Scientist: The target is a DUF4261 domain-containing protein from Catenibacterium: TIETIQTDCPLFVEEVCSNIDENVVGVYMNDVIYEPSFYQTMAKMIDQDMFPIYNVIWFGLYPLENGVGAYTDGLEKLGYHEIEVSSIGEPRAVLDFIKDTALYVIMNNVIFKDGETIGLTIEQVLSIHLGESEIFDTPTFRIDDPFLTNL

The starting minibinder is: LSYSLDVEVIDDDDDDDEEDAEEAQELKSNIAFKIIRKGNRLFASVMIADPEFDDVDVFEVDDIEEDGDSYIVTMVFDINGKRYRLEIEV

Predicted starting complex, target first:
């Protein structure tokens, strides 16, 4: 449930951090390799009453011929489909978009439907489609490029 | 699981090499990365924590090679006006 995710994820992250000492050379989780300082630094969001999004969800980028691809890895463990986008936007802007979308999903228990539209701003109307993933062997939601302008 | 990370400053403006090495070591300690294989494709990405702002810097990888049983990931990135080279062998 939403209350369980918002409680259990921070508690788990804090437990992992409590086991990091000078002898730990890395944190390996969900096929992600974190330097210990990365994991500890991002966990500080909890101290500010913010969901530790970078400890819970991996956001990946990869190059495309005409842009960048982005994906989430970790939403499926929380009961949601992963999200993907291919975009002509700047890599940092594309990461910010997919991260904000994932956080919105988690904080509001958003259940997407195939063919639905979403927007992080009132001017943004983006279609979202469930389909074959570029990254995973399970279906994911692909969101239309938020930085694309029709001519 | 074993891996190695190497970070070094490039395009240096005559700064002290020891200061550059300390800065590179600090960035190296704040990295997270993931490599995924799907079929014949490899996907790699790197994040670097920014401890001052509770945020990450993210970079797409410039190159990923399979060398025997290992992967070699390379990229170049800029932070705070300095240019760095990262090499990861997994």
């Amino acid at each position: 449930t939403i209350e369980t995710i918002q409680t259990d994820c921070p508690l788990f992250v804090e437990e992992v951090c409590s086991n990091i000492d000078e002898n730990v050379v890395g944190v390996y989780m969900n096929d992600v390799i974190y330097e210990p300082s990365f994991y500890q630094t991002m966990a500080k969001m909890i101290d500010q009453d913010m969901f530790p999004i970078y400890n819970v969800i991996w956001f990946g980028l990869y190059p495309l011929e005409n842009g960048v691809g982005a994906y989430t890895d970790g939403l499926e463990k929380l009961g949601y489909h992963e999200i993907e986008v291919s975009s002509i936007g700047e890599p940092r802007a594309v990461l910010d978009f997919i991260k904000d979308t994932a956080l919105y999903v988690i904080m509001n228990n958003v259940i997407f439907k195939d063919g639905e539209t979403i927007g992080l701003t009132i001017e943004q109307v983006l279609s979202i489609h469930l389909g074959e993933s570029e990254i995973f062997d399970t279906p994911t939601f692909r969101i239309d490029d938020p930085f694309l302008t029709n001519l | 699981l074993s891996y190695s990370l190497d970070v070094e400053v490039i395009d240096d403006d005559d700064d002290d090499d020891e200061e550059d090495a300390e800065e590179a070591q600090e960035l190296k300690s704040n990295i997270a990365f993931k490599i995924i294989r799907k079929g014949n494709r490899l996907f790699a990405s790197v994040m670097i924590a920014d401890p001052e702002f509770d945020d990450v810097d993210v970079f797409e990888v410039d190159d990923i090679e399979e060398d025997g049983d290992s992967y070699i990931v390379t990229m170049v990135f800029d932070i705070n006006g300095k240019r760095y080279r990262l090499e990861i062998e997994v």

Colleague: Nothing here is measured in a lab; every structure and outcome is a computed prediction.

Scientist: True or false: changing the binder's lysine 28 to glutamine strengthens predicted binding.

Colleague: False; it is essentially unchanged, so the starting design remains the baseline. Either side chain only grazes target Glu35 from this helix position.

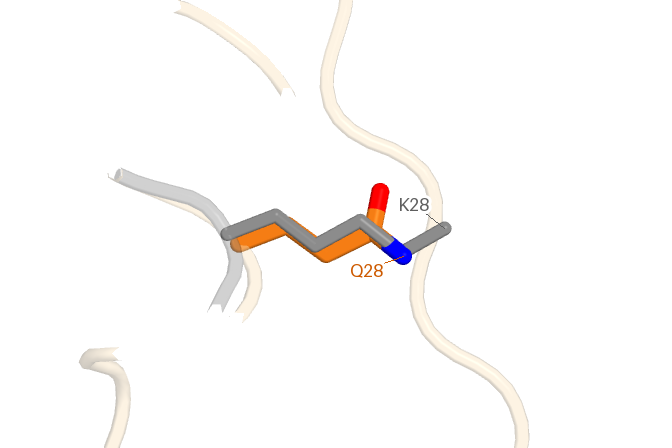
Lysine 28 to glutamine, with the old side chain gray and the new one orange; target residues, otherwise blue, are too distant to appear. Here and below, any dashes link polar atoms that lie close in one sampled model; some don't hold up in repeat predictions, and the text doesn't count them.

Scientist: How does predicted affinity change with serine 45 to threonine?

Colleague: It rises, making this the baseline. On the binder's third strand, serine hydrogen-bonds to target Trp58. Threonine packs against that ring and bonds to the backbone of target Leu61, so its extra methyl may improve the fit.

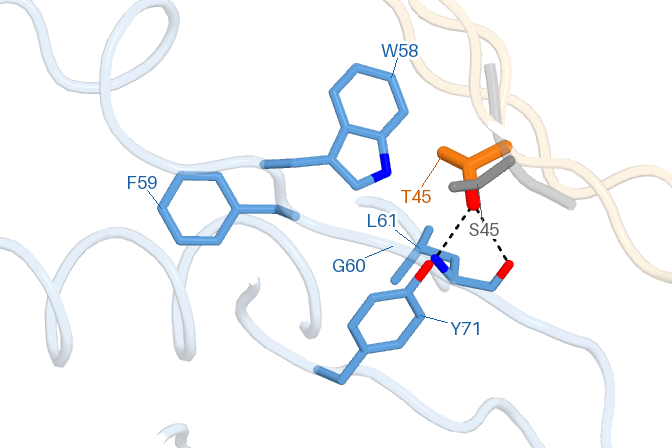
Serine 45 to threonine, beside target Trp58, Gly60 and Leu61.

Scientist: Briefly: glutamate 60 to methionine and predicted binding?

Colleague: Improves it, and the replacement stays. This fourth-strand position lies against target Leu61, Tyr62, Pro63 and Pro91. Methionine also reaches Val68, and probably suits that nonpolar patch better than a charge does.

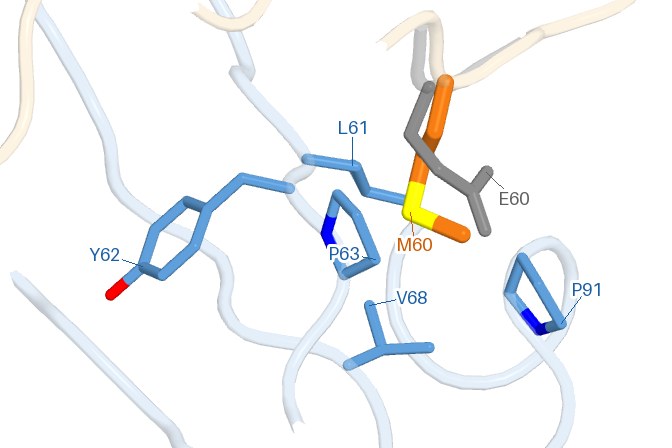
Glutamate 60 to methionine, among target Leu61, Tyr62, Pro63, Val68 and Pro91.

Scientist: Does a design with lysine 38 to methionine, proline 51 to glutamine and aspartate 55 to valine retain, exceed or fall short of the baseline's predicted binding?

Colleague: It falls short and is set aside. Binder positions 38 and 55 lose their salt bridges to target Glu134 and Arg92, while position 51 remains marginal. The new nonpolar packing may not compensate, though no replacement can be singled out.

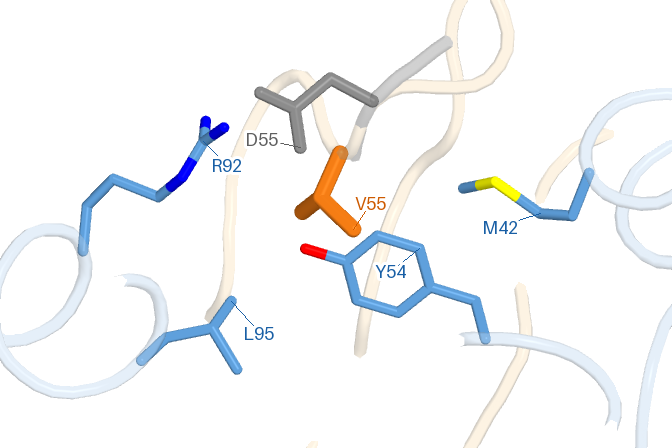
Aspartate 55 to valine, near target Tyr54 and Arg92.

Scientist: True or false: alanine 32 to glycine, isoleucine 36 to phenylalanine, lysine 38 to valine and aspartate 54 to methionine together strengthen predicted binding.

Colleague: True, and all four enter the baseline. On the binder's second strand, Gly32 gives up packing, but Phe36 adds target Tyr62 to its Tyr71 contact, and Val38 trades the salt bridge for target Ile135. The binder's loop residue Met54 lies along target Lys44, Met45 and Gln48. Broader nonpolar contact may explain the shared gain.

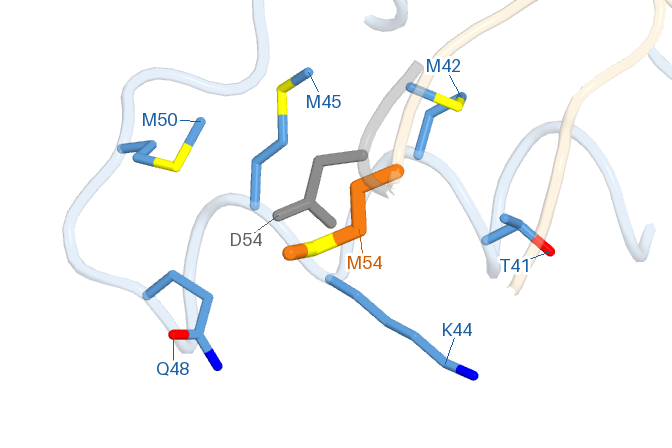
Aspartate 54 to methionine, near target Lys44, Met45 and Gln48.

Scientist: Describe the change in predicted affinity from leucine 1 to methionine, asparagine 30 to leucine and methionine 47 to leucine.

Colleague: It rises, giving a new baseline, although the contacts don't show why. Binder Met1 keeps the same partners, Leu30 loses a hydrogen bond to target Thr41, and Leu47 holds target Phe38 and Trp58 but releases Tyr54 and Phe59.

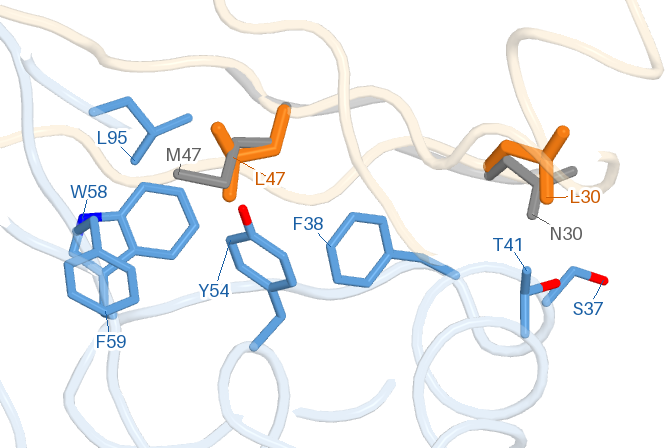
Methionine 47 to leucine and asparagine 30 to leucine, near target Ser37, Phe38, Thr41 and Trp58.

Scientist: What about phenylalanine 33 to glutamate, arginine 37 to asparagine, alanine 49 to methionine and aspartate 55 to glutamate?

Colleague: They greatly impair predicted binding, leaving no reliable pose, so the baseline stands. Binder Phe33 normally rests on target Ile33, and Ala49 against target Phe38, Thr41 and Met42. A charge at the former or crowding at the latter could be responsible.

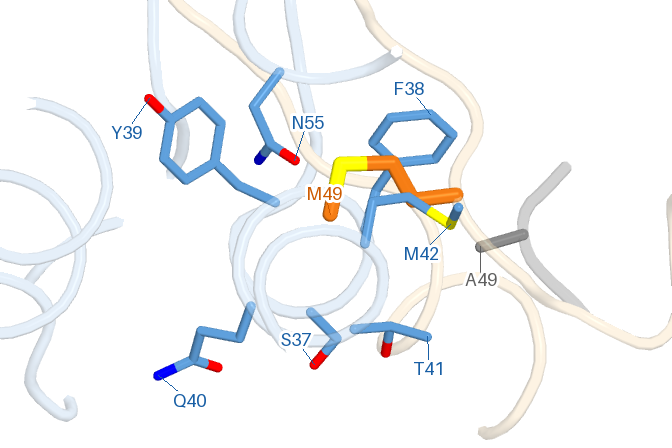
Alanine 49 to methionine, overlaid on the earlier pose near target Phe38, Thr41 and Met42.

Scientist: How does valine 38 to lysine compare with the baseline?

Colleague: It retains the predicted binding, and valine stays. Lysine leaves target Tyr62, keeps Ile135, and gains a salt bridge to Asp137 and a hydrogen bond to the Phe136 backbone. Either chemistry seems acceptable here.

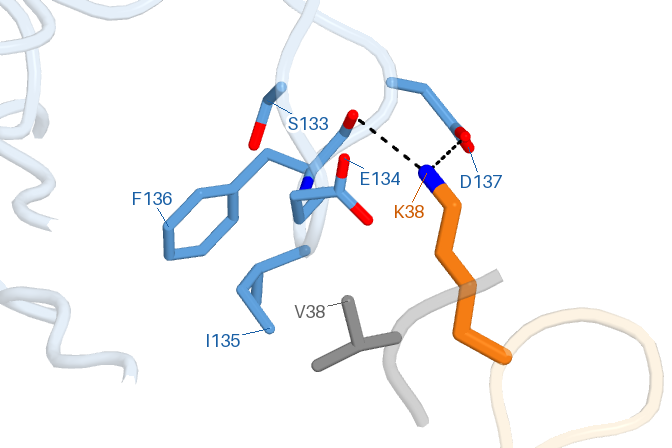
Valine 38 to lysine, with the old binder overlaid on the new pose near target Ile135, Phe136 and Asp137.

Scientist: True or false: phenylalanine 33 to leucine, arginine 37 to serine, leucine 47 to tyrosine and isoleucine 48 to leucine strengthen predicted binding.

Colleague: False; it weakens, and none is kept. Binder Leu33 preserves the backbone pairing with target Ile33 but loses the packing. Tyr47 gains target Phe59, yet nearby Ala49 loses target Thr41 and Met42, perhaps displaced by the larger ring. Positions 37 and 48 make little contact either way.

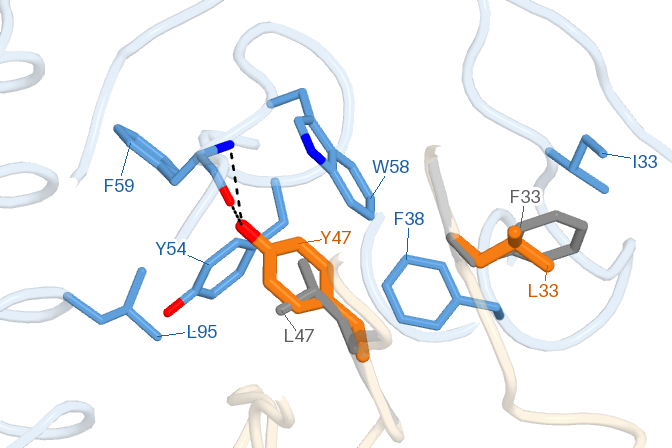
Leucine 47 to tyrosine and phenylalanine 33 to leucine, near target Ile33, Phe38, Trp58 and Phe59.

Scientist: What does phenylalanine 43 to tyrosine do to predicted affinity?

Colleague: It holds steady, as does the baseline. Both rings pack against target Tyr62 and Pro63 from the third strand, and the hydroxyl finds no partner.

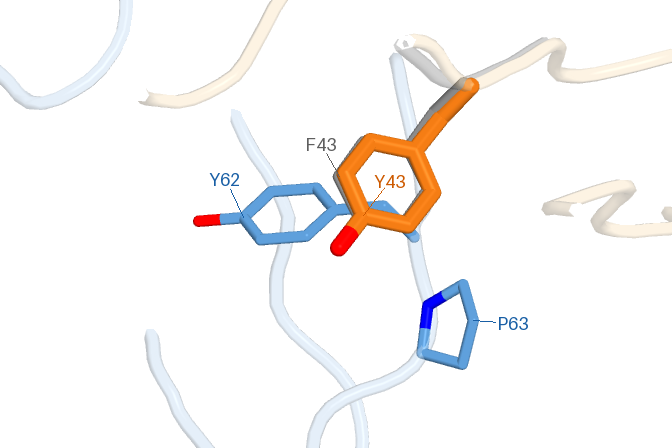
Phenylalanine 43 to tyrosine, beside target Tyr62 and Pro63.

Scientist: Briefly: methionine 1 to serine?

Colleague: No real predicted effect, so methionine stays. Serine gives up the packing on target Tyr28 and Ile33, suggesting that this terminal side chain contributes little.

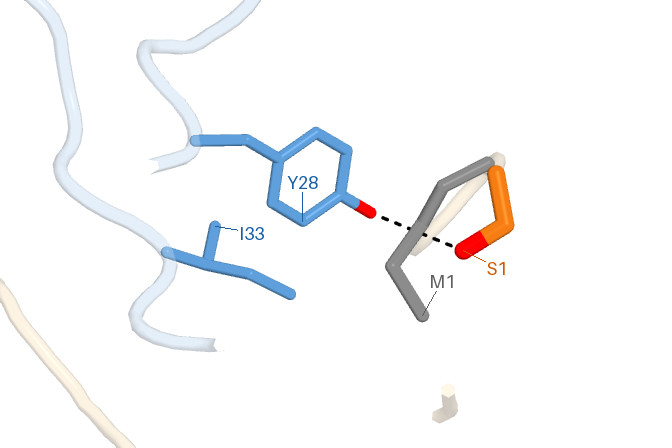
Methionine 1 to serine, near target Tyr28 and Ile33.

Scientist: Does threonine 45 to serine retain, exceed or fall short of the baseline's predicted binding?

Colleague: It retains it, and threonine stays. Serine loses the packing on target Trp58 and Gly60 but now bonds to the Leu61 backbone too. That bond may matter more than the methyl, or threonine's earlier advantage may depend on the surrounding sequence.

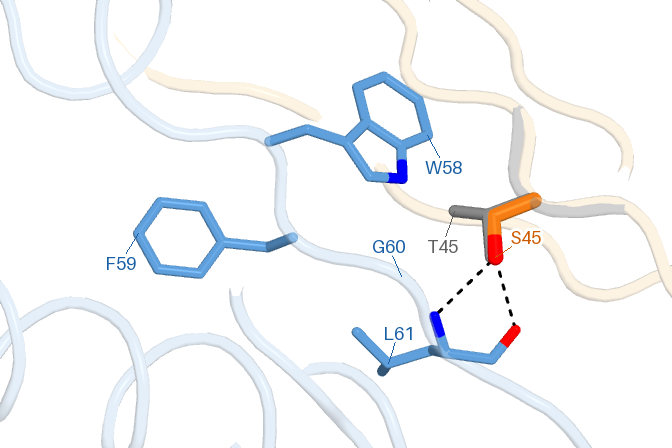
Threonine 45 to serine, beside target Trp58, Gly60 and Leu61.

Scientist: True or false: lysine 34 to methionine, phenylalanine 36 to tryptophan, glycine 39 to arginine and aspartate 55 to tyrosine strengthen predicted binding.

Colleague: False; it gets much weaker, and the baseline stands. Binder positions 34 and 55 lose salt bridges to target Asp73 and Arg92, along with hydrogen bonds. Trp36 shifts from target Gly60 and Tyr62 to Ile135, and Arg39 swaps a backbone bond with target Glu134 for a salt bridge. The polar losses plausibly add up.

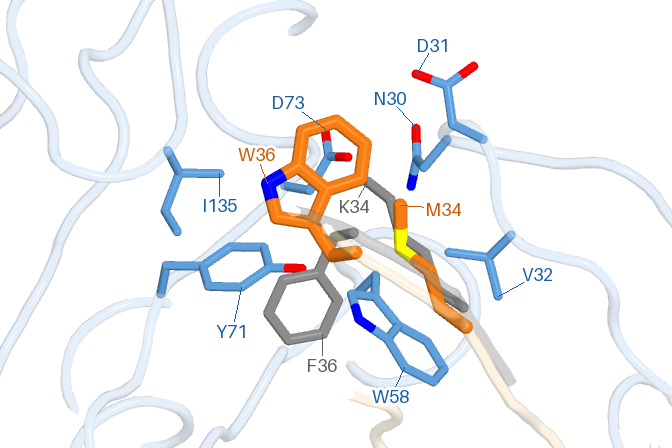
Lysine 34 to methionine and phenylalanine 36 to tryptophan, near target Trp58, Tyr71, Asp73 and Ile135.

Scientist: How does predicted affinity respond to leucine 5 to isoleucine, glycine 39 to alanine and methionine 60 to serine?

Colleague: It falls sharply, with no dependable pose, and the design is dropped. Serine is probably too short for the patch that binder Met60 covers. Disturbing Leu5 against target Glu35, or the Gly39 loop beside target Glu134, could also contribute.

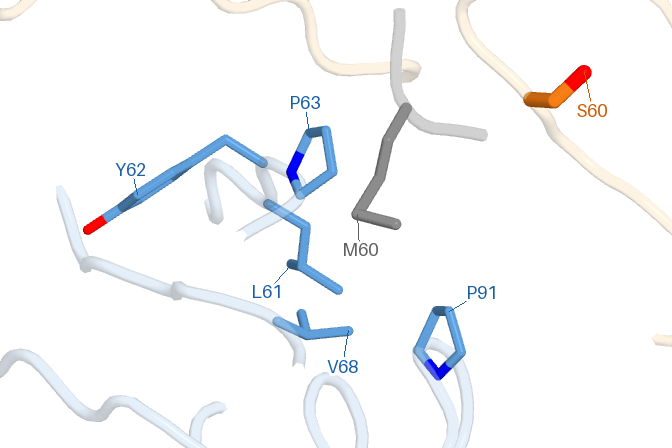
Methionine 60 to serine, overlaid on the earlier pose near target Leu61, Pro63, Val68 and Pro91.

Scientist: And phenylalanine 36 to tryptophan, phenylalanine 43 to tryptophan, isoleucine 48 to aspartate and valine 56 to isoleucine?

Colleague: They severely impair predicted binding and are discarded. With the pose uncertain, the cause is a guess. Both binder phenylalanines touch target Tyr62, and Val56 sits against target Phe38, Met42 and Tyr54, so larger residues may crowd them. Aspartate could also destabilize the binder's strand.

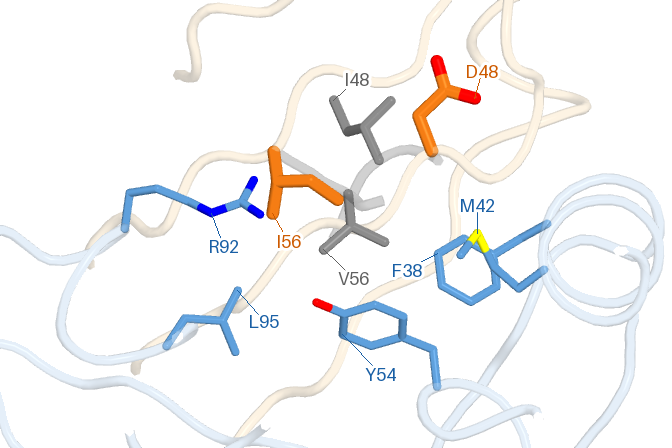
Valine 56 to isoleucine and isoleucine 48 to aspartate, overlaid on the earlier pose near target Phe38, Met42 and Tyr54.

Scientist: Where does a design with tyrosine 3 to phenylalanine, leucine 30 to phenylalanine, lysine 34 to arginine and aspartate 55 to asparagine stand against the baseline?

Colleague: Its predicted binding falls short, so it isn't kept. Binder Arg34 preserves lysine's contacts and Phe30 adds target Thr41. But Phe3 loses hydrogen bonds to target Val25 and Glu35, and Asn55 loses its hold on target Tyr54 and Arg92, which are the likelier costs.

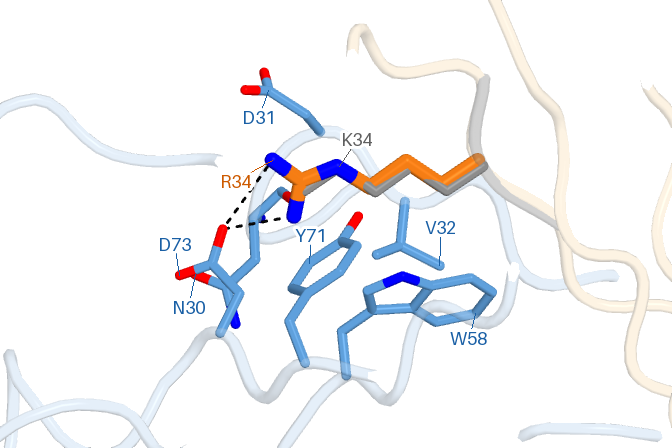
Lysine 34 to arginine, near target Asn30, Trp58 and Asp73.

Scientist: Which design is best overall?

Colleague: The baseline completed by Met1, Leu30 and Leu47, predicted to bind far better than the start, with a confident interface: MSYSLDVEVIDDDDDDDEEDAEEAQELKSLIGFKIFRVGNRLFATVLIADPEFMDVDVFMVDDIEEDGDSYIVTMVFDINGKRYRLEIEV

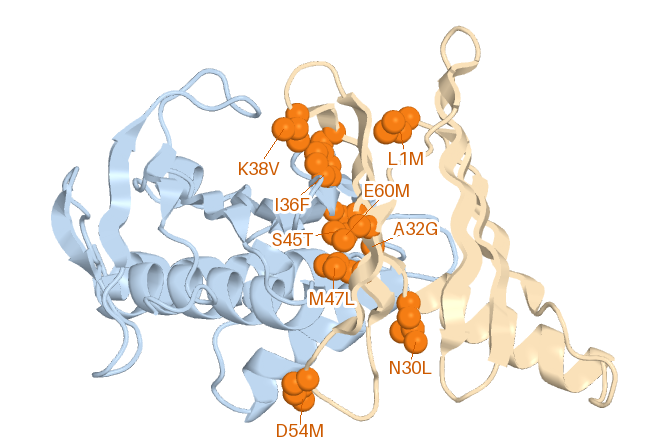
The final complex, with the target pale blue, the binder pale orange and side chains that differ from the start as orange spheres.

Scientist: So what does this target want from a binder?

Colleague: The predictions favor a sheet whose residues 31 and 33 pair with the backbone of target Glu35 and Ile33, with well-fitted nonpolar side chains across its face. The clearest single gain in nonpolar contact is binder Met60, over target Leu61, Val68 and Pro91. Binder Phe33 covers target Ile33, Phe36 and Phe43 meet target Tyr62, and compact Leu47, Ala49 and Val56 surround target Phe38.

They also favor a small hydroxyl residue at binder position 45, a positive charge at 34 for target Asp73, aspartate at 55 for target Arg92, and Tyr3's hydrogen bonds. Binder positions 1 and 38 tolerate variation. Replacing Asp55 or Gly39, shortening Met60, or adding bulk at 36, 49 or 56 beyond the final residues looks best avoided, though those warnings all come from combined replacements.